Side-chain replacements in a minibinder for a plasmid stabilization system protein

The target, a plasmid stabilization system protein from Planctomycetota: MNYQVRVLAKARRDLESILRYIALKSPAGAARLLGRFQAEMKRLEREPYASAVAPEADEVGEEVRHALFRTRAGRTYRAIFVIVGEEVRILRVRGSGQPPVRDWELKE

The starting binder, 65 residues long: MSENLLEELEFEFELFKLLFKALLKRGKKGKISWDEFKEVVKEAIKMFGNVEKRVYDDIKEEEKQ

Predicted structure:
Amino acid sequence: MNYQVRVLAKARRDLESILRYIALKSPAGAARLLGRFQAEMKRLEREPYASAVAPEADEVGEEVRHALFRTRAGRTYRAIFVIVGEEVRILRVRGSGQPPVRDWELKE
Amino acid sequence: MSENLLEELEFEFELFKLLFKALLKRGKKGKISWDEFKEVVKEAIKMFGNVEKRVYDDIKEEEKQ
């Protein structure tokens, strides 16, 4: 069964900000990270439940999961998502080491 | 073609525009290598290389509804 992955507005802005920052120093590095993000979104179309439940799930009281992606030399990033029926909704994107996403930050 | 696909393509295009603007800015400073240019182009090709199939599948899905 394939899921439809939707990158929601806050996650779109998160990803844009991350890529813009990296691209100031390395457009190629930003391009590689974008490719890793897209590959992870394709995996979520098939196997979203293979991603672990995110630490944020305790505060939110919902089964929030996170998909990890990185380049070889770069930081690890987390695409934070929920599964609703046949949809995977990407709520936020955070760098590892950023503070946990608060409940109100996950609202679309 | 569905509005969801249009929004996805628009988002992907805006990300690609962001990368190319950064690439061009570094090029104006003389700080870009041919390898760096090729890497950005390679990722763009991967991003848009399946657009024809995505549009076809989207149209076929709409025709079933």

The site on the target is mostly helical, running from Arg12 to Lys42, with Gln4 to Arg6 on an adjoining strand. It mixes nonpolar residues such as Leu19, Pro27, Ala31 and Leu34 with charged ones such as Arg20 and Arg32. The binder presents two helices to it. Every structure and outcome here is a computer prediction, not a laboratory measurement. Each mutant is built from and compared with the running best, initially the starting binder.

1. Asn50, in the binder's second helix, has no steady contact with the target. How is predicted binding affected by Asn50→Glu? Negatively. Glu50 forms a salt bridge with target Lys42, but binder Met47 loses touch with target Leu34. An exposed ion pair often earns little, and this one may not repay the shifts elsewhere.

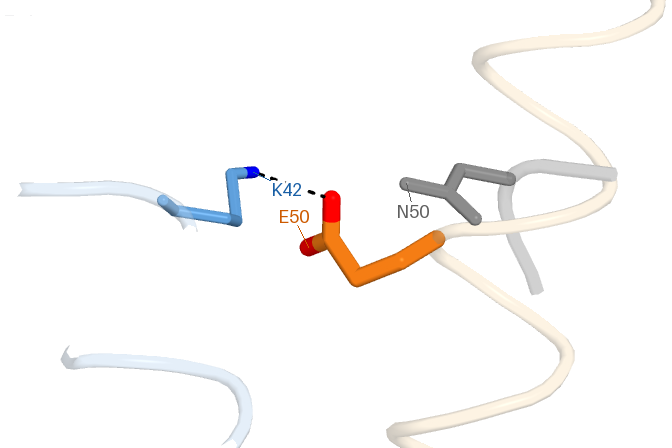
Asn50→Glu beside target Lys42, with the old side chain gray, the new one orange and target residues blue. These views use one predicted model apiece and draw its polar contacts as dashes; the description keeps to bonds found in a majority of the models.

2. Glu8, in the binder's first helix, only grazes target Val5 and Arg12. Does Glu8→Ala impair modelled binding? No, it is left about intact. Ala8 makes no steady contact, which suggests that the glutamate contributes little. The running best stays as it is.

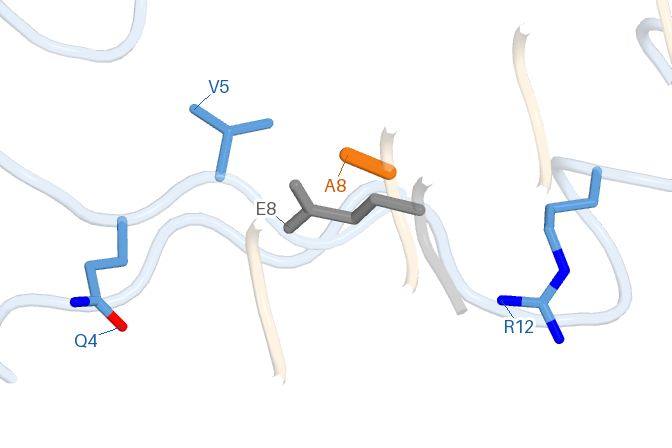
Glu8→Ala with target Gln4, Val5 and Arg12.

3. Phe11, in the binder's first helix, rests against target Arg12 and Leu15. Does Phe11→Arg make this a weaker binder in the prediction? Yes, far weaker. The model can no longer place the binder with confidence. The likely cause is the loss of a flat nonpolar ring, along with a new positive charge beside the target's own arginine.

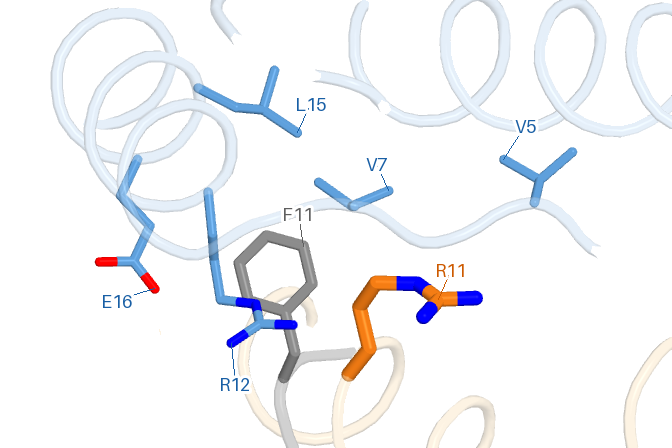
Phe11→Arg with target residues including Arg12 and Leu15.

4. In the binder's first helix, Leu19 touches target Ala30 and Ala31, while Arg26 lies against target Pro27 and hydrogen-bonds to the backbone of target Lys25. In the second, Glu36 and Glu39 touch target Ala28. What happens to predicted binding with Leu19→Ile, Arg26→Met, Glu36→Leu and Glu39→Ala together? It falls steeply. Ile19 adds target Pro27 and Leu34 to its contacts, but Met26 cannot make the hydrogen bond, and Leu36 and Ala39 only brush the target. Those losses may matter, though no one replacement can be blamed.

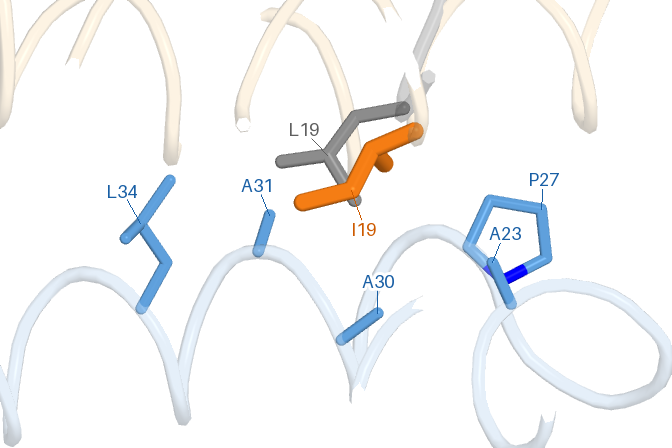
Leu19→Ile with target Ala23, Pro27, Ala30, Ala31 and Leu34.

5. Binder Glu39 sits against target Ala28. Is the Glu39→Tyr mutant expected to bind less or more avidly than the running best? Less avidly. The ring keeps that contact and also reaches target Ala31 and Arg32, so the contacts do not explain the drop. Losing a negative charge near Arg32 is one possibility.

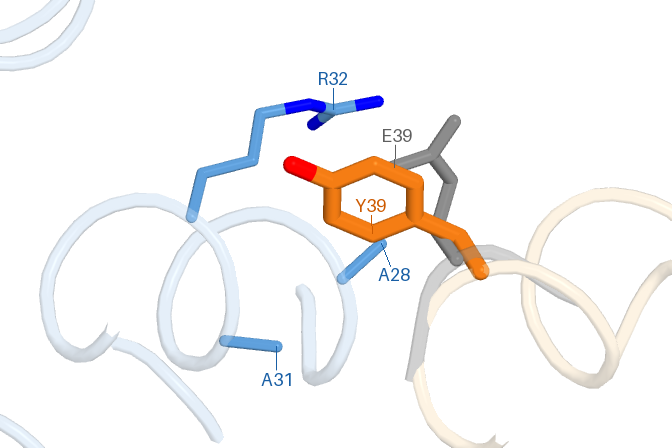
Glu39→Tyr with target Ala28, Ala31 and Arg32.

6. Leu15, in the binder's first helix, nestles among target Glu16, Leu19 and Leu34. Say we make Leu15→Asn: is the prediction a gain, a loss or no real change? A loss. Asn15 still meets both target leucines but leaves Glu16, and binder Met47 parts from target Leu34. A polar amide is probably a poor partner for this oily patch.

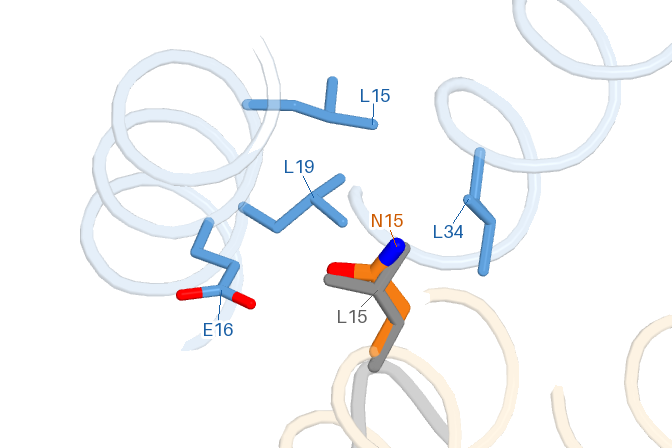
Leu15→Asn with target Leu15, Glu16, Leu19 and Leu34.

7. How is modelled binding affected by Leu15→Trp, at the same binder position facing target Glu16, Leu19 and Leu34? Very negatively. No reliable bound arrangement emerges. Tryptophan is largely nonpolar too, so the trouble is probably its bulk in a space that fits leucine.

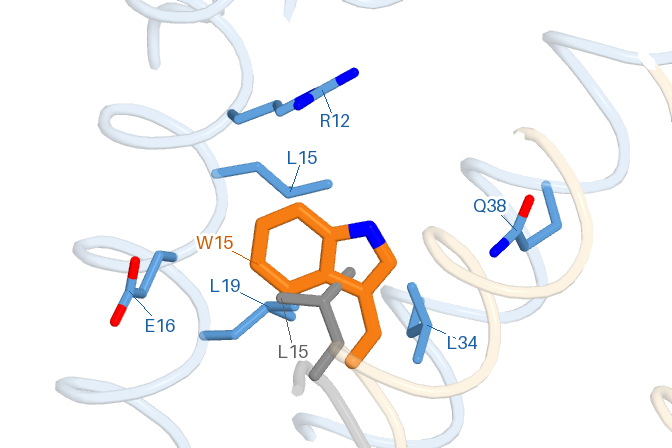
Leu15→Trp with target residues including Glu16, Leu19 and Leu34.

8. Besides binder Leu15 in that patch, consider the second helix, where Glu39 touches target Ala28, Val40 covers target Pro27 and Ala31, and Glu43 meets target Ala31 and Arg32. Do Leu15→Ile, Glu39→Gln, Val40→Leu and Glu43→Asp together impair predicted binding? Yes, severely. The binder's placement becomes uncertain. Each replacement is conservative on paper, but their combined changes in branching, length and charge may spoil a close fit. Their separate effects are unknown.

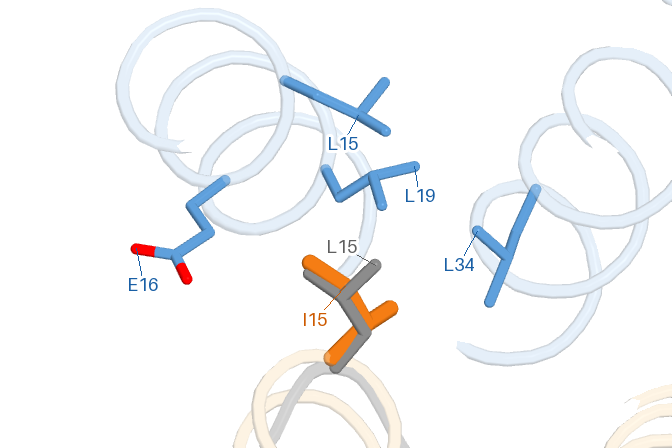
Leu15→Ile with target Leu15, Glu16, Leu19 and Leu34.

9. In the binder's first helix, Leu18 leans on target Arg20 and Leu24 has no steady target contact. In the second, Glu36 touches target Ala28, and Met47 touches target Leu34 and Gln38. Do Leu18→Met, Leu24→Ile, Glu36→Asp and Met47→Asn make a weaker binder in the model? No, a stronger one, and it becomes the running best. Met18 spans target Leu19 and Arg20, Asp36 hydrogen-bonds to the backbone of target Ala28, and Asn47 hydrogen-bonds to target Gln38. Ile24 stays off the interface, while binder Glu7 gains a salt bridge with target Arg12. Broader packing and polar pairing may both help, but the credit belongs to the set.

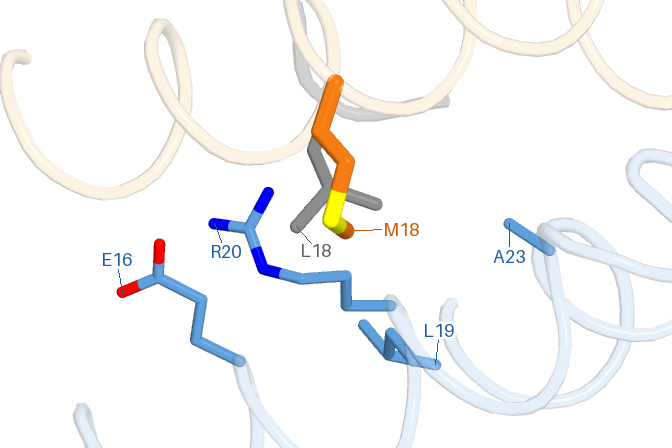
Leu18→Met with target Glu16, Leu19, Arg20 and Ala23.

10. Asn4, near the start of the binder's first helix, hydrogen-bonds to target Arg6. What happens to predicted binding in the Asn4→Ile mutant? It stays about the same, and the replacement is not kept. Ile4 lies against Arg6 instead, so nonpolar contact seems to substitute for the hydrogen bond at this edge.

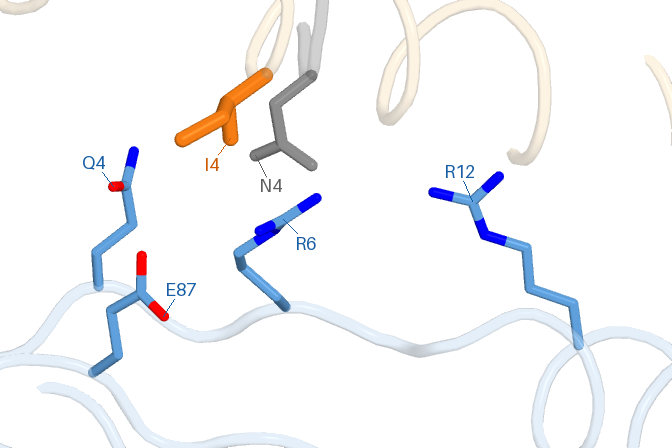
Asn4→Ile with target Gln4, Arg6, Arg12 and Glu87.

11. In the running best, Asn4 bonds to target Arg6, Leu19 touches target Ala31, Ala22 faces target Ala23, and Asp35 forms a salt bridge with target Arg32. Is a mutant with Asn4→Ile, Leu19→Ile, Ala22→Ile and Asp35→Lys predicted to bind less or more avidly? Less avidly. The isoleucines all find contacts, with Ile22 spreading over target Arg20, Ala23 and Leu24. However, Lys35 gives up the salt bridge, and the polar links from binder Glu7 and Asp36 disappear. Charge reversal near Arg32 and crowding by Ile22 are both plausible causes.

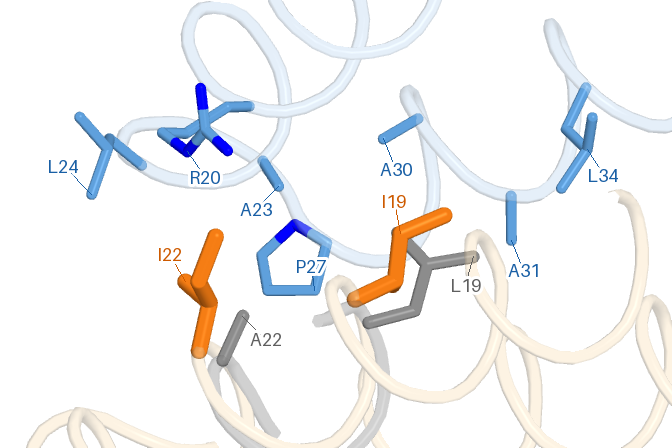
Leu19→Ile and Ala22→Ile with target residues including Ala23, Pro27 and Ala30.

12. Binder Leu19 touches target Ala31. Say we make Leu19→Ile alone: does the model show a gain, a loss or no real change? A gain, giving a new running best. Ile19 covers target Pro27, Ala30 and Ala31, while binder Val40 settles onto target Ala28 and Ala31. Isoleucine's branching seems to suit this surface of small side chains, enough to outweigh polar links lost by binder Asn4, Glu7 and Asp36. Its presence in mutants 4 and 11 shows how a group can hide a useful replacement.

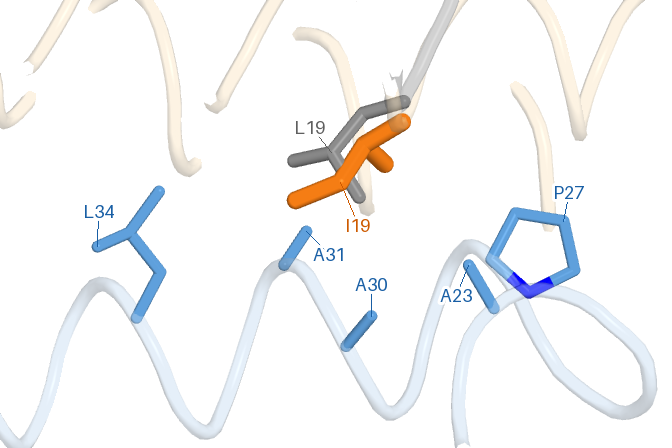
Leu19→Ile with target Ala23, Pro27, Ala30, Ala31 and Leu34.

13. Binder Val40 now lies over target Pro27, Ala28 and Ala31. How is expected binding affected by Val40→Ala? Negatively. Ala40 no longer reaches Ala31, binder Ile19 loses target Pro27, and binder Phe16 loses target Leu34. New polar links from binder Glu39 and Asn47 do not make up the difference, probably because the smaller side chain loosens the central packing.

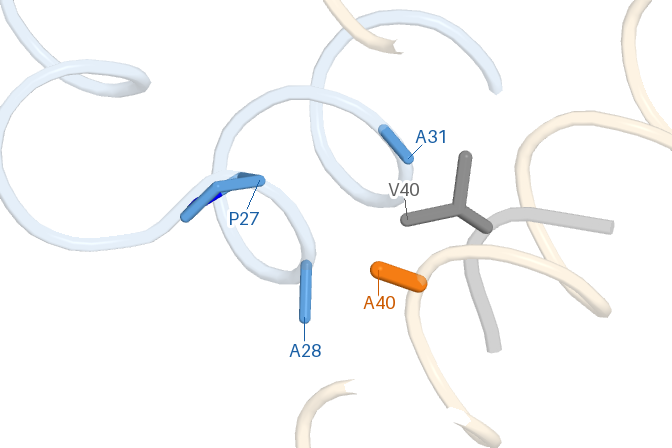
Val40→Ala with target Pro27, Ala28 and Ala31.

14. Binder Glu7 and Glu12, both in the first helix, skim target Arg12 and Gln38 respectively. Binder Ala22 faces target Ala23, and binder Glu39 touches target Ala28 and Arg32. Do Glu7→Met, Glu12→Gln, Ala22→Ile and Glu39→Gln together impair predicted binding? Yes, they do. Met7 remains marginal, Gln12 hydrogen-bonds to target Gln38, and Ile22 widens its contacts. Meanwhile Gln39 leaves target Arg32, and binder Ile19 slips off target Ala31. Crowding or lost negative charge could be responsible.

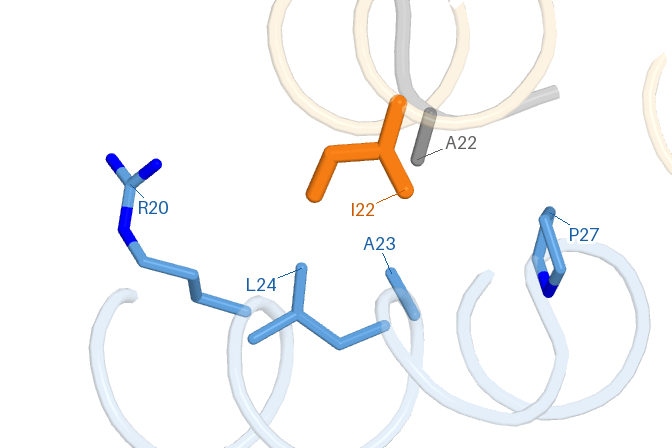
Ala22→Ile with target Arg20, Ala23, Leu24 and Pro27.

15. Binder Glu12 makes only glancing contact with target Gln38. Does Glu12→Gln by itself make a weaker binder in the prediction? Yes, weaker. Gln12 lies against Gln38 and hydrogen-bonds to it, so the contacts offer no explanation. The negative charge may be useful against a site rich in arginine and lysine.

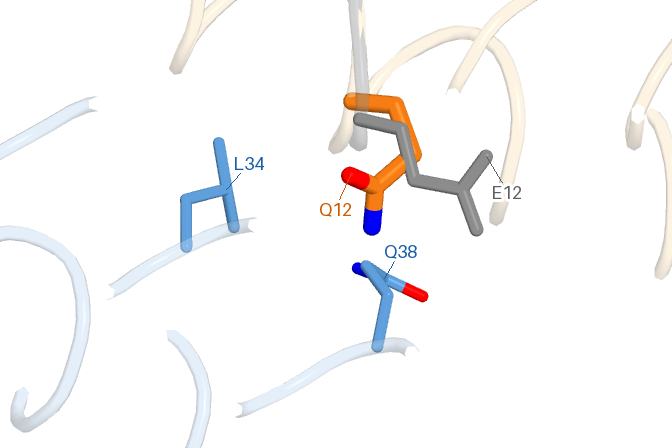
Glu12→Gln with target Leu34 and Gln38.

16. Binder Asn4 touches target Arg6, and binder Met18 lies across target Leu19 and Arg20. Lys31 in the binder's loop and Lys60 in its second helix have no steady target contact. What happens to modelled binding with Asn4→Thr, Met18→Arg, Lys31→Asp and Lys60→Ala? It drops sharply. Thr4 loses its contact, and Asp31 and Ala60 make none. Arg18 trades nonpolar packing for a positive charge close to target Arg20, making repulsion the leading suspect, though it is not tested alone.

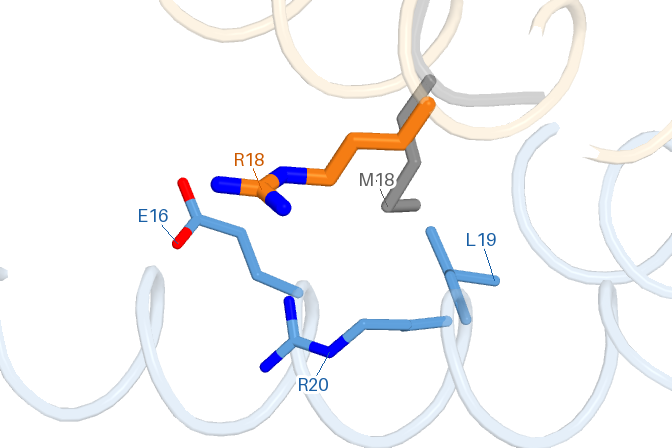
Met18→Arg with target Glu16, Leu19 and Arg20.

17. Glu61, late in the binder's second helix, has no steady target contact. Is the Glu61→Arg mutant predicted to bind less or more avidly than the running best? More avidly, and it becomes the running best. Arg61 just brushes target Gln4, and binder Asn4 regains its hydrogen bond to target Arg6. These small changes do not clearly account for the gain, which may be indirect.

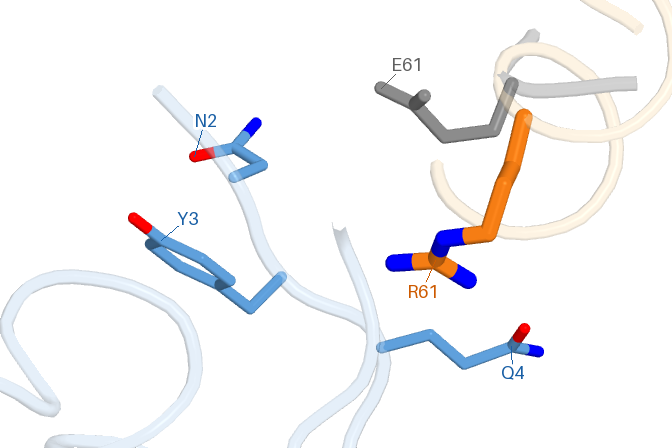
Glu61→Arg with target Asn2, Tyr3 and Gln4.

18. Leu23, in the binder's first helix, rests on target Pro27. Say we make Leu23→Ala: is the predicted result a gain, a loss or no real change? No real change, so the leucine stays. Ala23 still touches Pro27, although binder Asn4 loses its hydrogen bond and binder Val40 leaves target Ala28. A methyl group appears to be enough here.

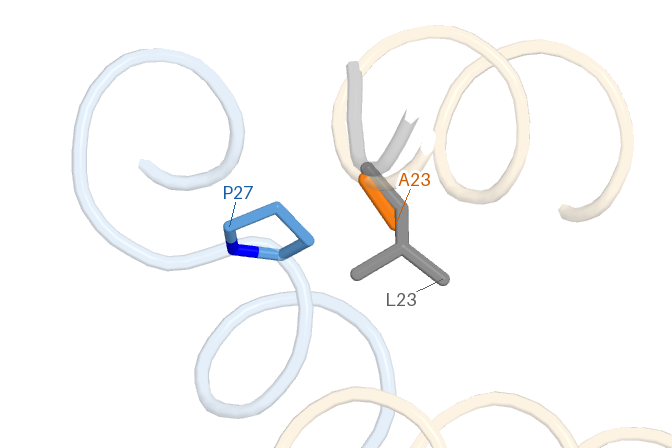
Leu23→Ala with target Pro27.

The best design overall is mutant 17, which carries Leu18→Met, Leu19→Ile, Leu24→Ile, Glu36→Asp, Met47→Asn and Glu61→Arg. It is predicted to bind far better than the starting binder, with a confidently modelled interface.

Its sequence: MSENLLEELEFEFELFKMIFKALIKRGKKGKISWDDFKEVVKEAIKNFGNVEKRVYDDIKREEKQ

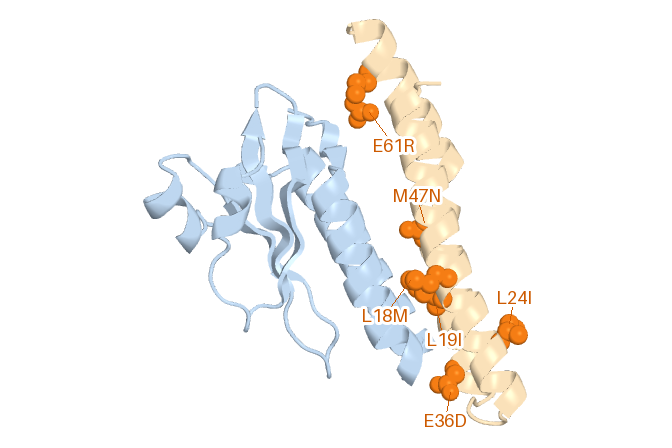
The whole final complex, with the target pale blue, the binder pale orange and side chains that differ from the start as orange spheres.

The predictions favor a closely fitted nonpolar core. On the binder, that means an aromatic ring at position 11 against target Arg12 and Leu15, and leucine at 15 against target Leu19 and Leu34. Binder Ile19 and Val40 cover the surface around target Pro27 and Ala31, while Met18, which arrives as part of a group, lies across target Leu19 and Arg20.

Around that core, the predictions favor keeping binder Glu12 near target Gln38, and Glu39 and Glu43 near target Ala28 and Arg32. Binder Arg26 supplies a hydrogen bond to the target backbone, and Ala22 stays small, though neither is tested alone. Arginine is preferred to glutamate at binder position 61 for unclear reasons, while positions 4, 8 and 23 tolerate some change.

The predictions argue against polar or oversized side chains at binder position 15, against shrinking Val40, and against placing positive charge beside the target's arginines. An added contact is not enough by itself, since a new salt bridge, hydrogen bond or ring contact can accompany weaker predicted binding.